# Side-chain swaps in a nanobody against a Campylobacter kinase

The target was phosphatidylinositol-4-phosphate 5-kinase from an unclassified Campylobacter, possibly just one domain of it.

Target sequence: MIPYNEDYQIYGIKREFYPNGSLKSELSYKTGRPDGISREFYENGHVYEESRYKNGLETEKFVTFYPVDSIQIEGEKLNGNFVGSFKEYYENKQLENEANFNKNGKKRR

Starting nanobody, numbered sequentially like the target: QVQLVETGGGLVQPGGSLRLSCTASGFTVYDYEMTWYRQAPGKQRELVAVIGSGTDNANYTDSVRGRFTISRDNTKNMVYLQMNSLKPEDTAVYYCNVLGQKSWGQGTQVTVSS

Folding the sequences together gives this model.
């Protein structure tokens, strides 16, 4: 079931909303493709995830947050693939986990 | 209710292979970035593999690269970890999860001993 897919064909920003009317996501568009900043939100209005798109594919930095606005995960993507640095934090902002993903395509099937 | 159940662990000799399975219910695994983590005795849980949402693109940490393969079967709503060339340092409880989720299943024990 995909009850929440609203495709607002507006210039610049596509928005989706929770059933209670609060903002759920914003996705920037250029030339009909995701391009620019994308944000997803908790029902309490705080940002859940901020990411970036180029020509339809997730790229550069992304960050996720706990509901209390502290950073949970920060990482990198290139053409939709996890690459580079990956860090996870506890709610108290101390580092929980750290990894590095090689940019040369460590794809496995 | 969202659930993830890990299976397929066991005792294996160094150099051996195992395939772990993760059965998901309450959500569609294809729509999420899925991960495998492991926790060895006395250590913090660590990420070992990730597979992207809506794709089969995967990546791995250096400790498992070339030996482990994450994949999924979207018709069965399952995620897998194929582990080859196992080493004693791979001994751990293995967990699958949605990236960023802090609720964990019971995991599945992998023990590699000579």

All structures and binding changes here were computed predictions, not observations.

## Glutamine in place of Gly52, aspartate in place of Lys102

The variant with glutamine in place of Gly52 (CDR2) and aspartate in place of Lys102 (CDR3) was predicted to bind far worse than its parent, the starting design. Gly52 had grazed target Phe82, while Lys102 had formed salt bridges with target Glu88 and Glu96. The variant could not be placed reliably. Crowding at 52 or charge repulsion at 102 could have been responsible.

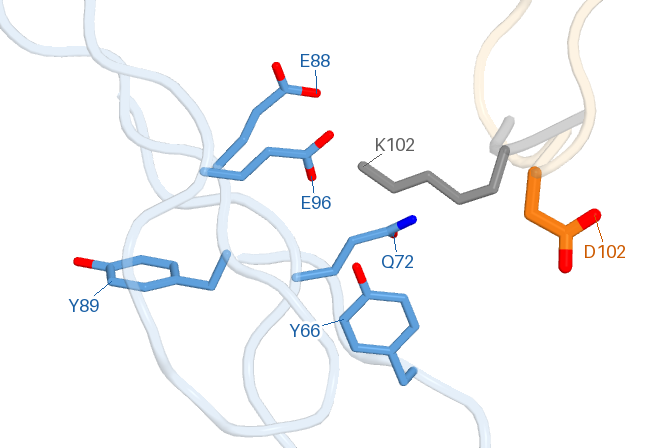
Aspartate (new, orange) in place of Lys102 (old, gray), overlaid on the parent's pose near target Glu88 and Glu96 (blue). Only one of the repeated predictions is pictured each time, with dashes for its possible hydrogen bonds; only those that persist from model to model count as bonds in the text.

## Tyrosine in place of Glu33

With tyrosine in place of Glu33 (CDR1), the nanobody was expected to bind less strongly. Glutamate had formed a salt bridge with target Lys77. Tyrosine hydrogen-bonded to that lysine and packed more widely, but apparently could not make up for the missing charge.

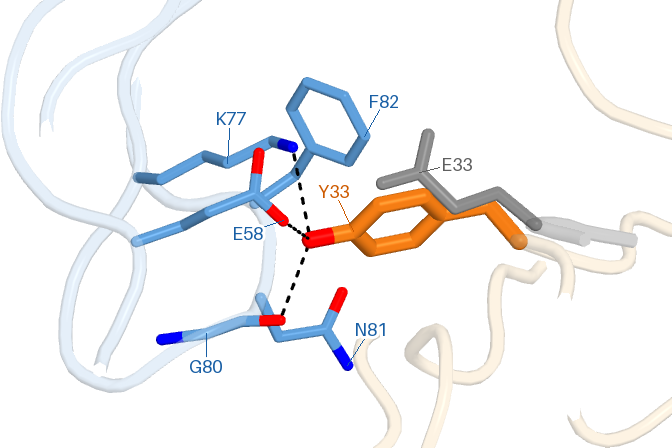
Tyrosine in place of Glu33, with target Glu58, Lys77 and Phe82.

## Arginine in place of Tyr32

Arginine in place of Tyr32 (CDR1) improved the computed affinity, and this variant became the parent. Neither side chain touched the target consistently, so contacts did not explain the gain.

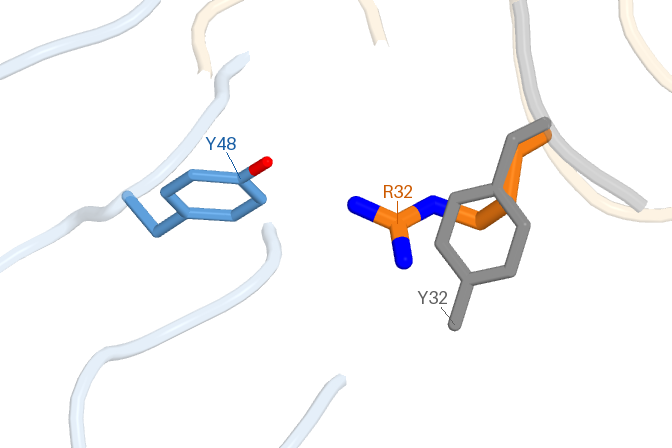
Arginine in place of Tyr32, with target Tyr48.

## Aspartate in place of Glu33

The variant with aspartate in place of Glu33 was judged a better binder in the model and became the parent. The shorter acid still paired with target Lys77 and lay against target Phe82, despite the nearby target acids Glu49 and Glu58. Nanobody Leu99 also reached target Phe62, suggesting a snugger fit.

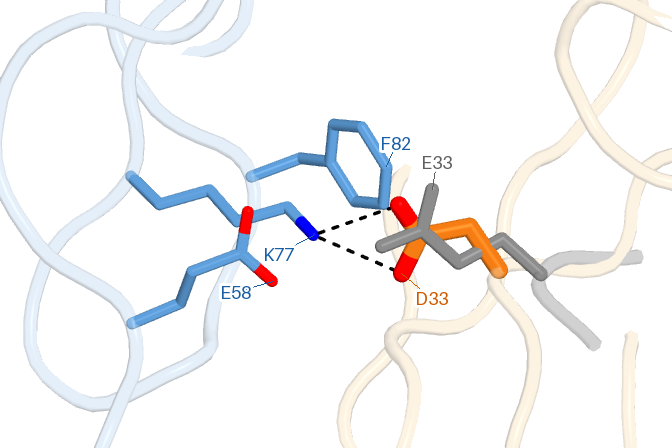
Aspartate in place of Glu33, with target Glu58, Lys77 and Phe82.

## Tyrosine in place of Asp33

With tyrosine in place of Asp33, binding was predicted to be far weaker. The ring packed against target Lys77 and Phe82 and hydrogen-bonded to target Glu58 and Lys77. Again, a neutral group seemed a poor substitute for the salt bridge.

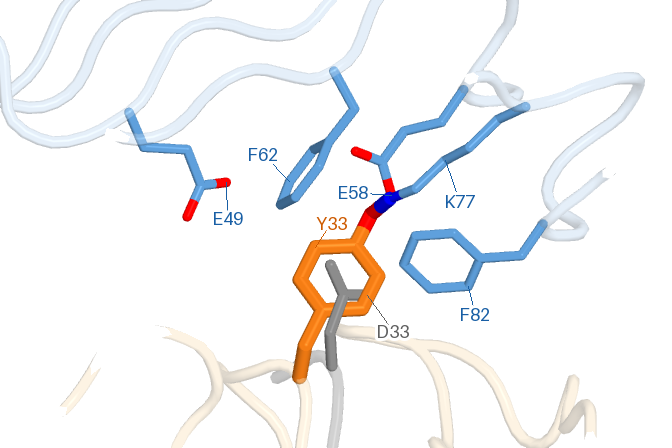
Tyrosine in place of Asp33, with target Glu58, Lys77 and Phe82.

## Leucine in place of Asp33

Leucine in place of Asp33 sharply lowered the computed affinity. It kept the contact with target Phe82 but offered target Lys77 no partner, and nanobody Lys102 lost its bridge to target Glu88. Hydrophobic packing alone appeared insufficient here.

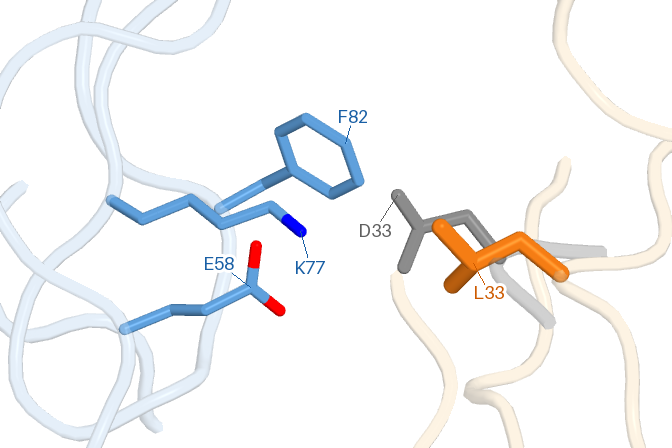
Leucine in place of Asp33, with target Lys77 and Phe82.

## Glutamine in place of Gly52, arginine in place of Lys102

The variant with glutamine in place of Gly52 and arginine in place of Lys102 was predicted to bind far worse than the parent. Glutamine hydrogen-bonded to target Lys77, while nanobody Asp33 lost contact with target Phe82. Arginine made neither of the lysine's salt bridges. Glutamine at 52 had now appeared in two large declines, making it a suspect, though it was never tried alone.

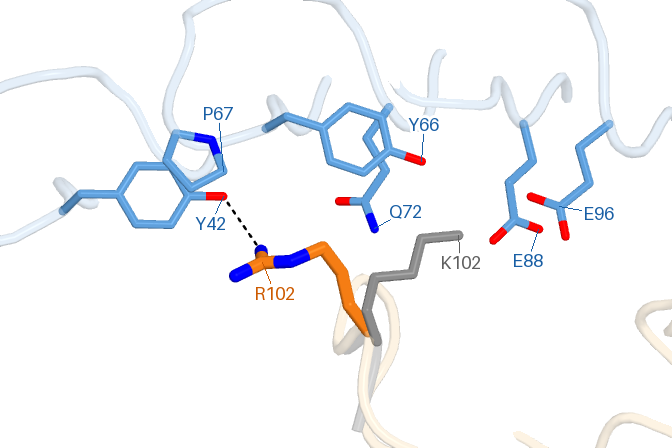
Arginine in place of Lys102, with target Tyr66, Pro67, Glu88 and Glu96.

## Serine in place of Gly100

With serine in place of Gly100 (CDR3), the nanobody was expected to bind about as strongly, so the parent stayed. The backbone hydrogen bond to target Gln72 survived. Serine added a hydrogen bond to target Tyr48 and touched target Thr64, without evident benefit.

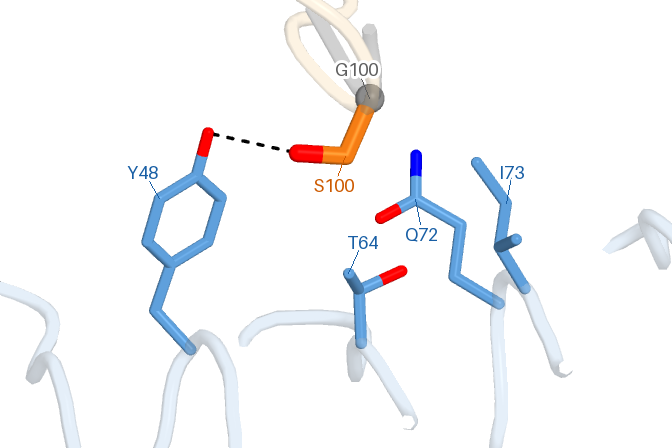
Serine in place of Gly100, with target Tyr48, Thr64 and Gln72.

## Tyrosine in place of Asn59, aspartate in place of Gly100

Tyrosine in place of Asn59 (CDR2), together with aspartate in place of Gly100, greatly reduced the modelled affinity. Tyrosine gained a hydrogen bond to target Asn81 but lost the asparagine's bond to the backbone of target Phe101. Aspartate brought negative charge near target Glu49, and nanobody Leu99 left target Phe62. Either swap could have caused the decline.

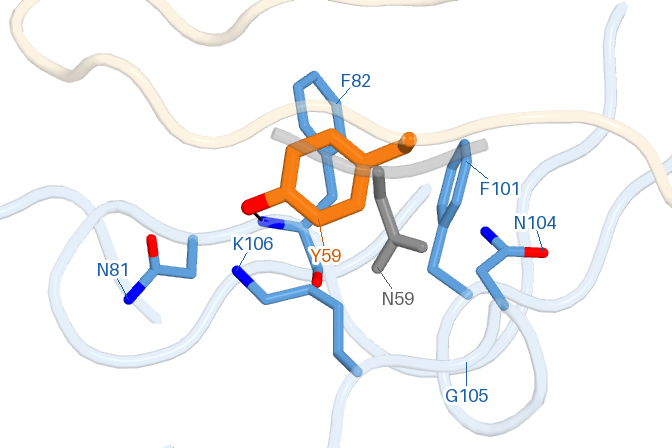
Tyrosine in place of Asn59, with target Asn81, Phe82 and Phe101.

## Lysine in place of Gly100

The variant with lysine in place of Gly100 was judged a worse binder in the model. Lysine formed salt bridges with target Glu49 and Glu58, but approached the like-charged target Lys77 and lost the backbone bond to target Gln72. Nanobody Leu99 and Lys102 also lost packing, suggesting that the long side chain disturbed CDR3.

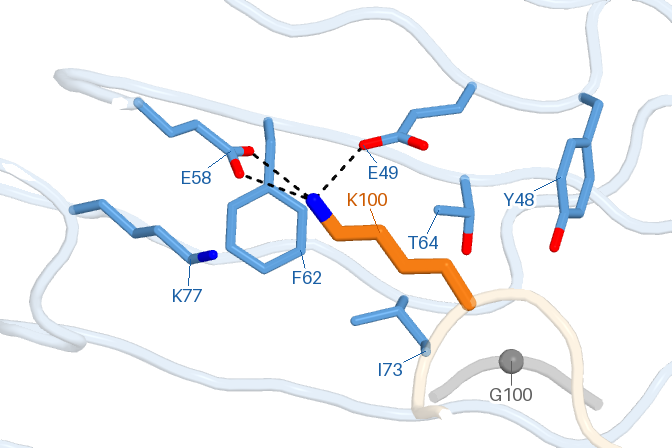
Lysine in place of Gly100, with target Glu49, Glu58 and Lys77.

## Glutamate in place of Asp33, arginine in place of Gln101

With glutamate in place of Asp33 and arginine in place of Gln101 (CDR3), binding was predicted to weaken. Position 101 made no lasting contact with either side chain. Glutamate kept the bridge to target Lys77, but nanobody Leu99 lost target Phe62. This fitted the earlier preference for aspartate, though arginine may have contributed.

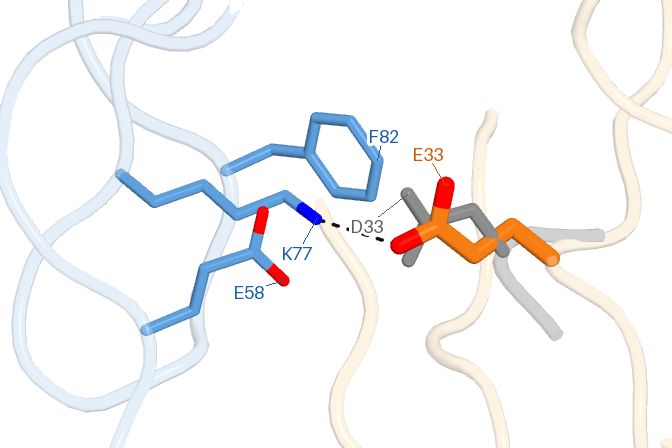
Glutamate in place of Asp33, with target Glu58, Lys77 and Phe82.

## Glycine in place of Asn57, arginine in place of Lys102

Glycine in place of Asn57 (CDR2), together with arginine in place of Lys102, raised the computed affinity, and both swaps entered the parent. Glycine gave up a hydrogen bond to target Asn81, but nanobody Thr55 gained one, perhaps because the loop could settle differently. This time arginine kept the bridges to target Glu88 and Glu96. Neither swap could be credited alone.

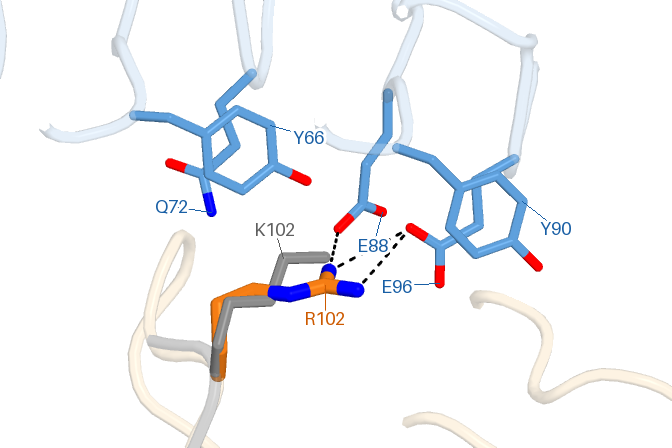
Arginine in place of Lys102, with target Tyr66, Glu88 and Glu96.

## Asparagine in place of Asp56, aspartate in place of Gln101

The variant with asparagine in place of Asp56 (CDR2) and aspartate in place of Gln101 was predicted to bind about as well as the parent, which stayed. Unlike Asp56, asparagine hydrogen-bonded to the backbone of target Gly80. Position 101 still had no regular partner.

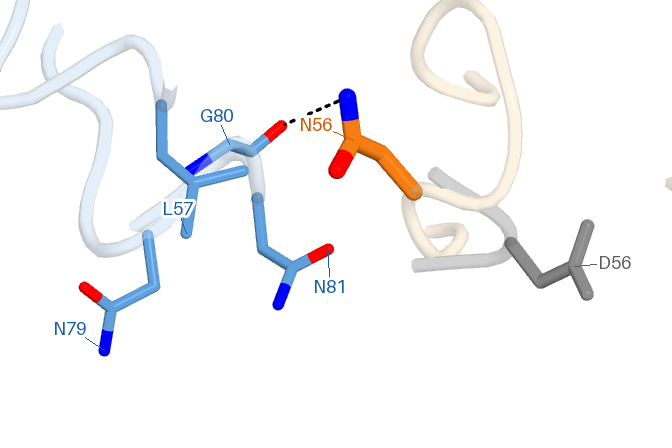
Asparagine in place of Asp56, with target Asn79, Gly80 and Asn81.

## Asparagine in place of Asp56

With only asparagine in place of Asp56, the nanobody was expected to bind about as strongly, and the parent stayed. The bond to target Gly80 did not recur, so it was probably incidental.

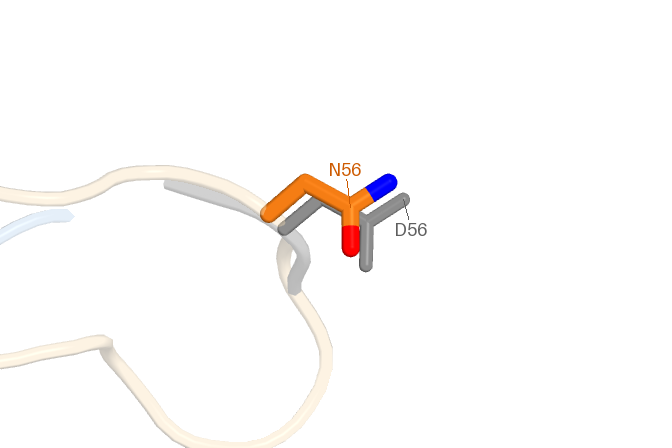
Asparagine in place of Asp56, with no target residue near enough to draw.

## Methionine in place of Arg102

Methionine in place of Arg102 left the modelled affinity on par with the parent, which was kept. Both salt bridges disappeared, while methionine retained packing against target Tyr66 and added target Pro67. Positive charge therefore seemed dispensable here, perhaps because packing compensated.

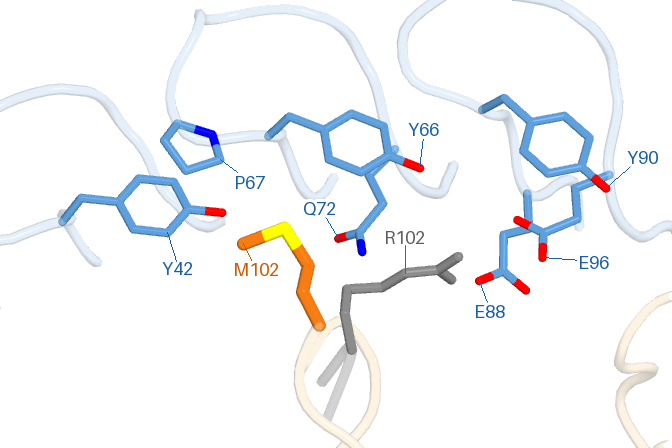
Methionine in place of Arg102, with target Tyr66, Pro67, Glu88 and Glu96.

## Arginine in place of Asp33, lysine in place of Arg102

The variant with arginine in place of Asp33 and lysine in place of Arg102 was predicted to bind worse. Arg33 paired with target Glu49 and Glu58 but sat near target Lys77. The pose shifted, and nanobody Asp56 took over the bridge to that lysine. Lys102 kept its position's two salt bridges, making the charge reversal the likelier, though unisolated, cause.

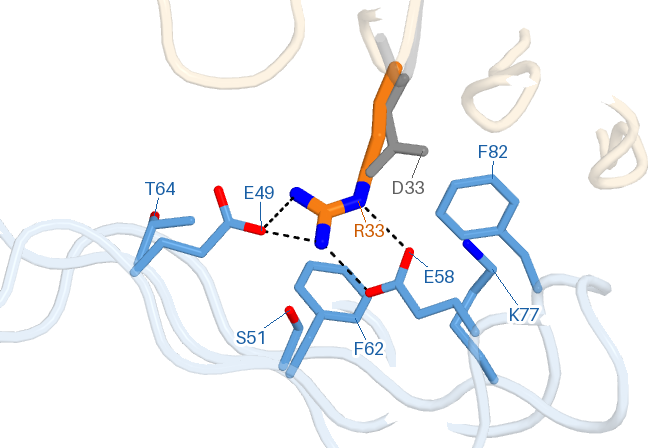
Arginine in place of Asp33, with target Glu49, Glu58 and Lys77.

## Glycine in place of Asp33, phenylalanine in place of Gly57

With glycine in place of Asp33 and phenylalanine in place of Gly57, binding was expected to be far weaker. Position 33 lost its hold on target Lys77 and Phe82. Phenylalanine packed against target Asn81 and Arg108, while nanobody Thr55 left target Gly80. Losing the acid fitted earlier declines, but the added bulk may also have mattered.

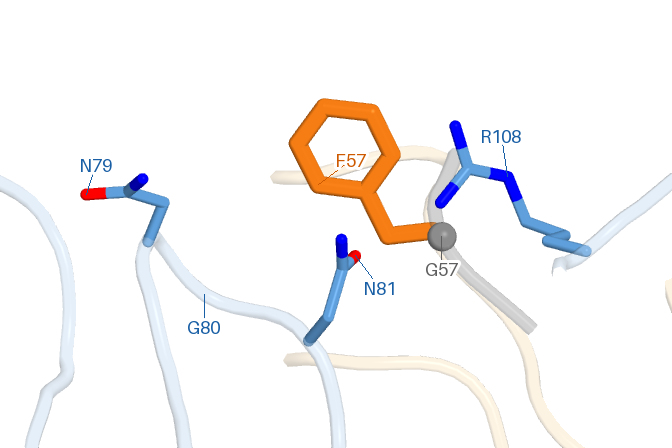
Phenylalanine in place of Gly57, with target Asn81 and Arg108.

## The final design

The best design carried Arg32, Asp33, Gly57 and Arg102. It was predicted to bind far better than the starting nanobody, with a confidently modelled interface.

Final sequence: QVQLVETGGGLVQPGGSLRLSCTASGFTVYDRDMTWYRQAPGKQRELVAVIGSGTDGANYTDSVRGRFTISRDNTKNMVYLQMNSLKPEDTAVYYCNVLGQRSWGQGTQVTVSS

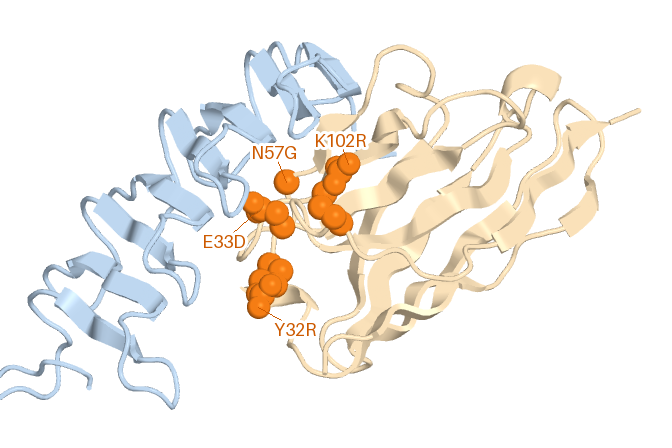
The final complex, with the target pale blue, the nanobody pale orange and the changed side chains as orange spheres.

## What the predictions favored

The clearest preference was for an acid at nanobody position 33, ideally aspartate, paired with target Lys77 and resting on target Phe82. Nanobody Leu47, Val50 and Leu99 covered a hydrophobic patch of target Phe62, Ile73, Phe82, Phe86 and Phe101, while framework Tyr37 and Gln44 hydrogen-bonded to target Glu88 and Tyr90. These five nanobody residues were never varied.

The predictions favored glycine or serine at nanobody position 100, preserving the backbone bond to target Gln72. Position 102 accepted long side chains, positive or neutral, lying against target Tyr66. Arginine was preferred to tyrosine at 32 for unexplained reasons, and glycine at 57 was favored only as part of a pair.

The swaps to avoid were tyrosine or leucine at 33 and lysine at 100. Glutamine at 52, phenylalanine at 57, tyrosine at 59, arginine at 101, aspartate at 100 or 102, and arginine or glycine at 33 were suspect, having appeared only in disfavored pairs.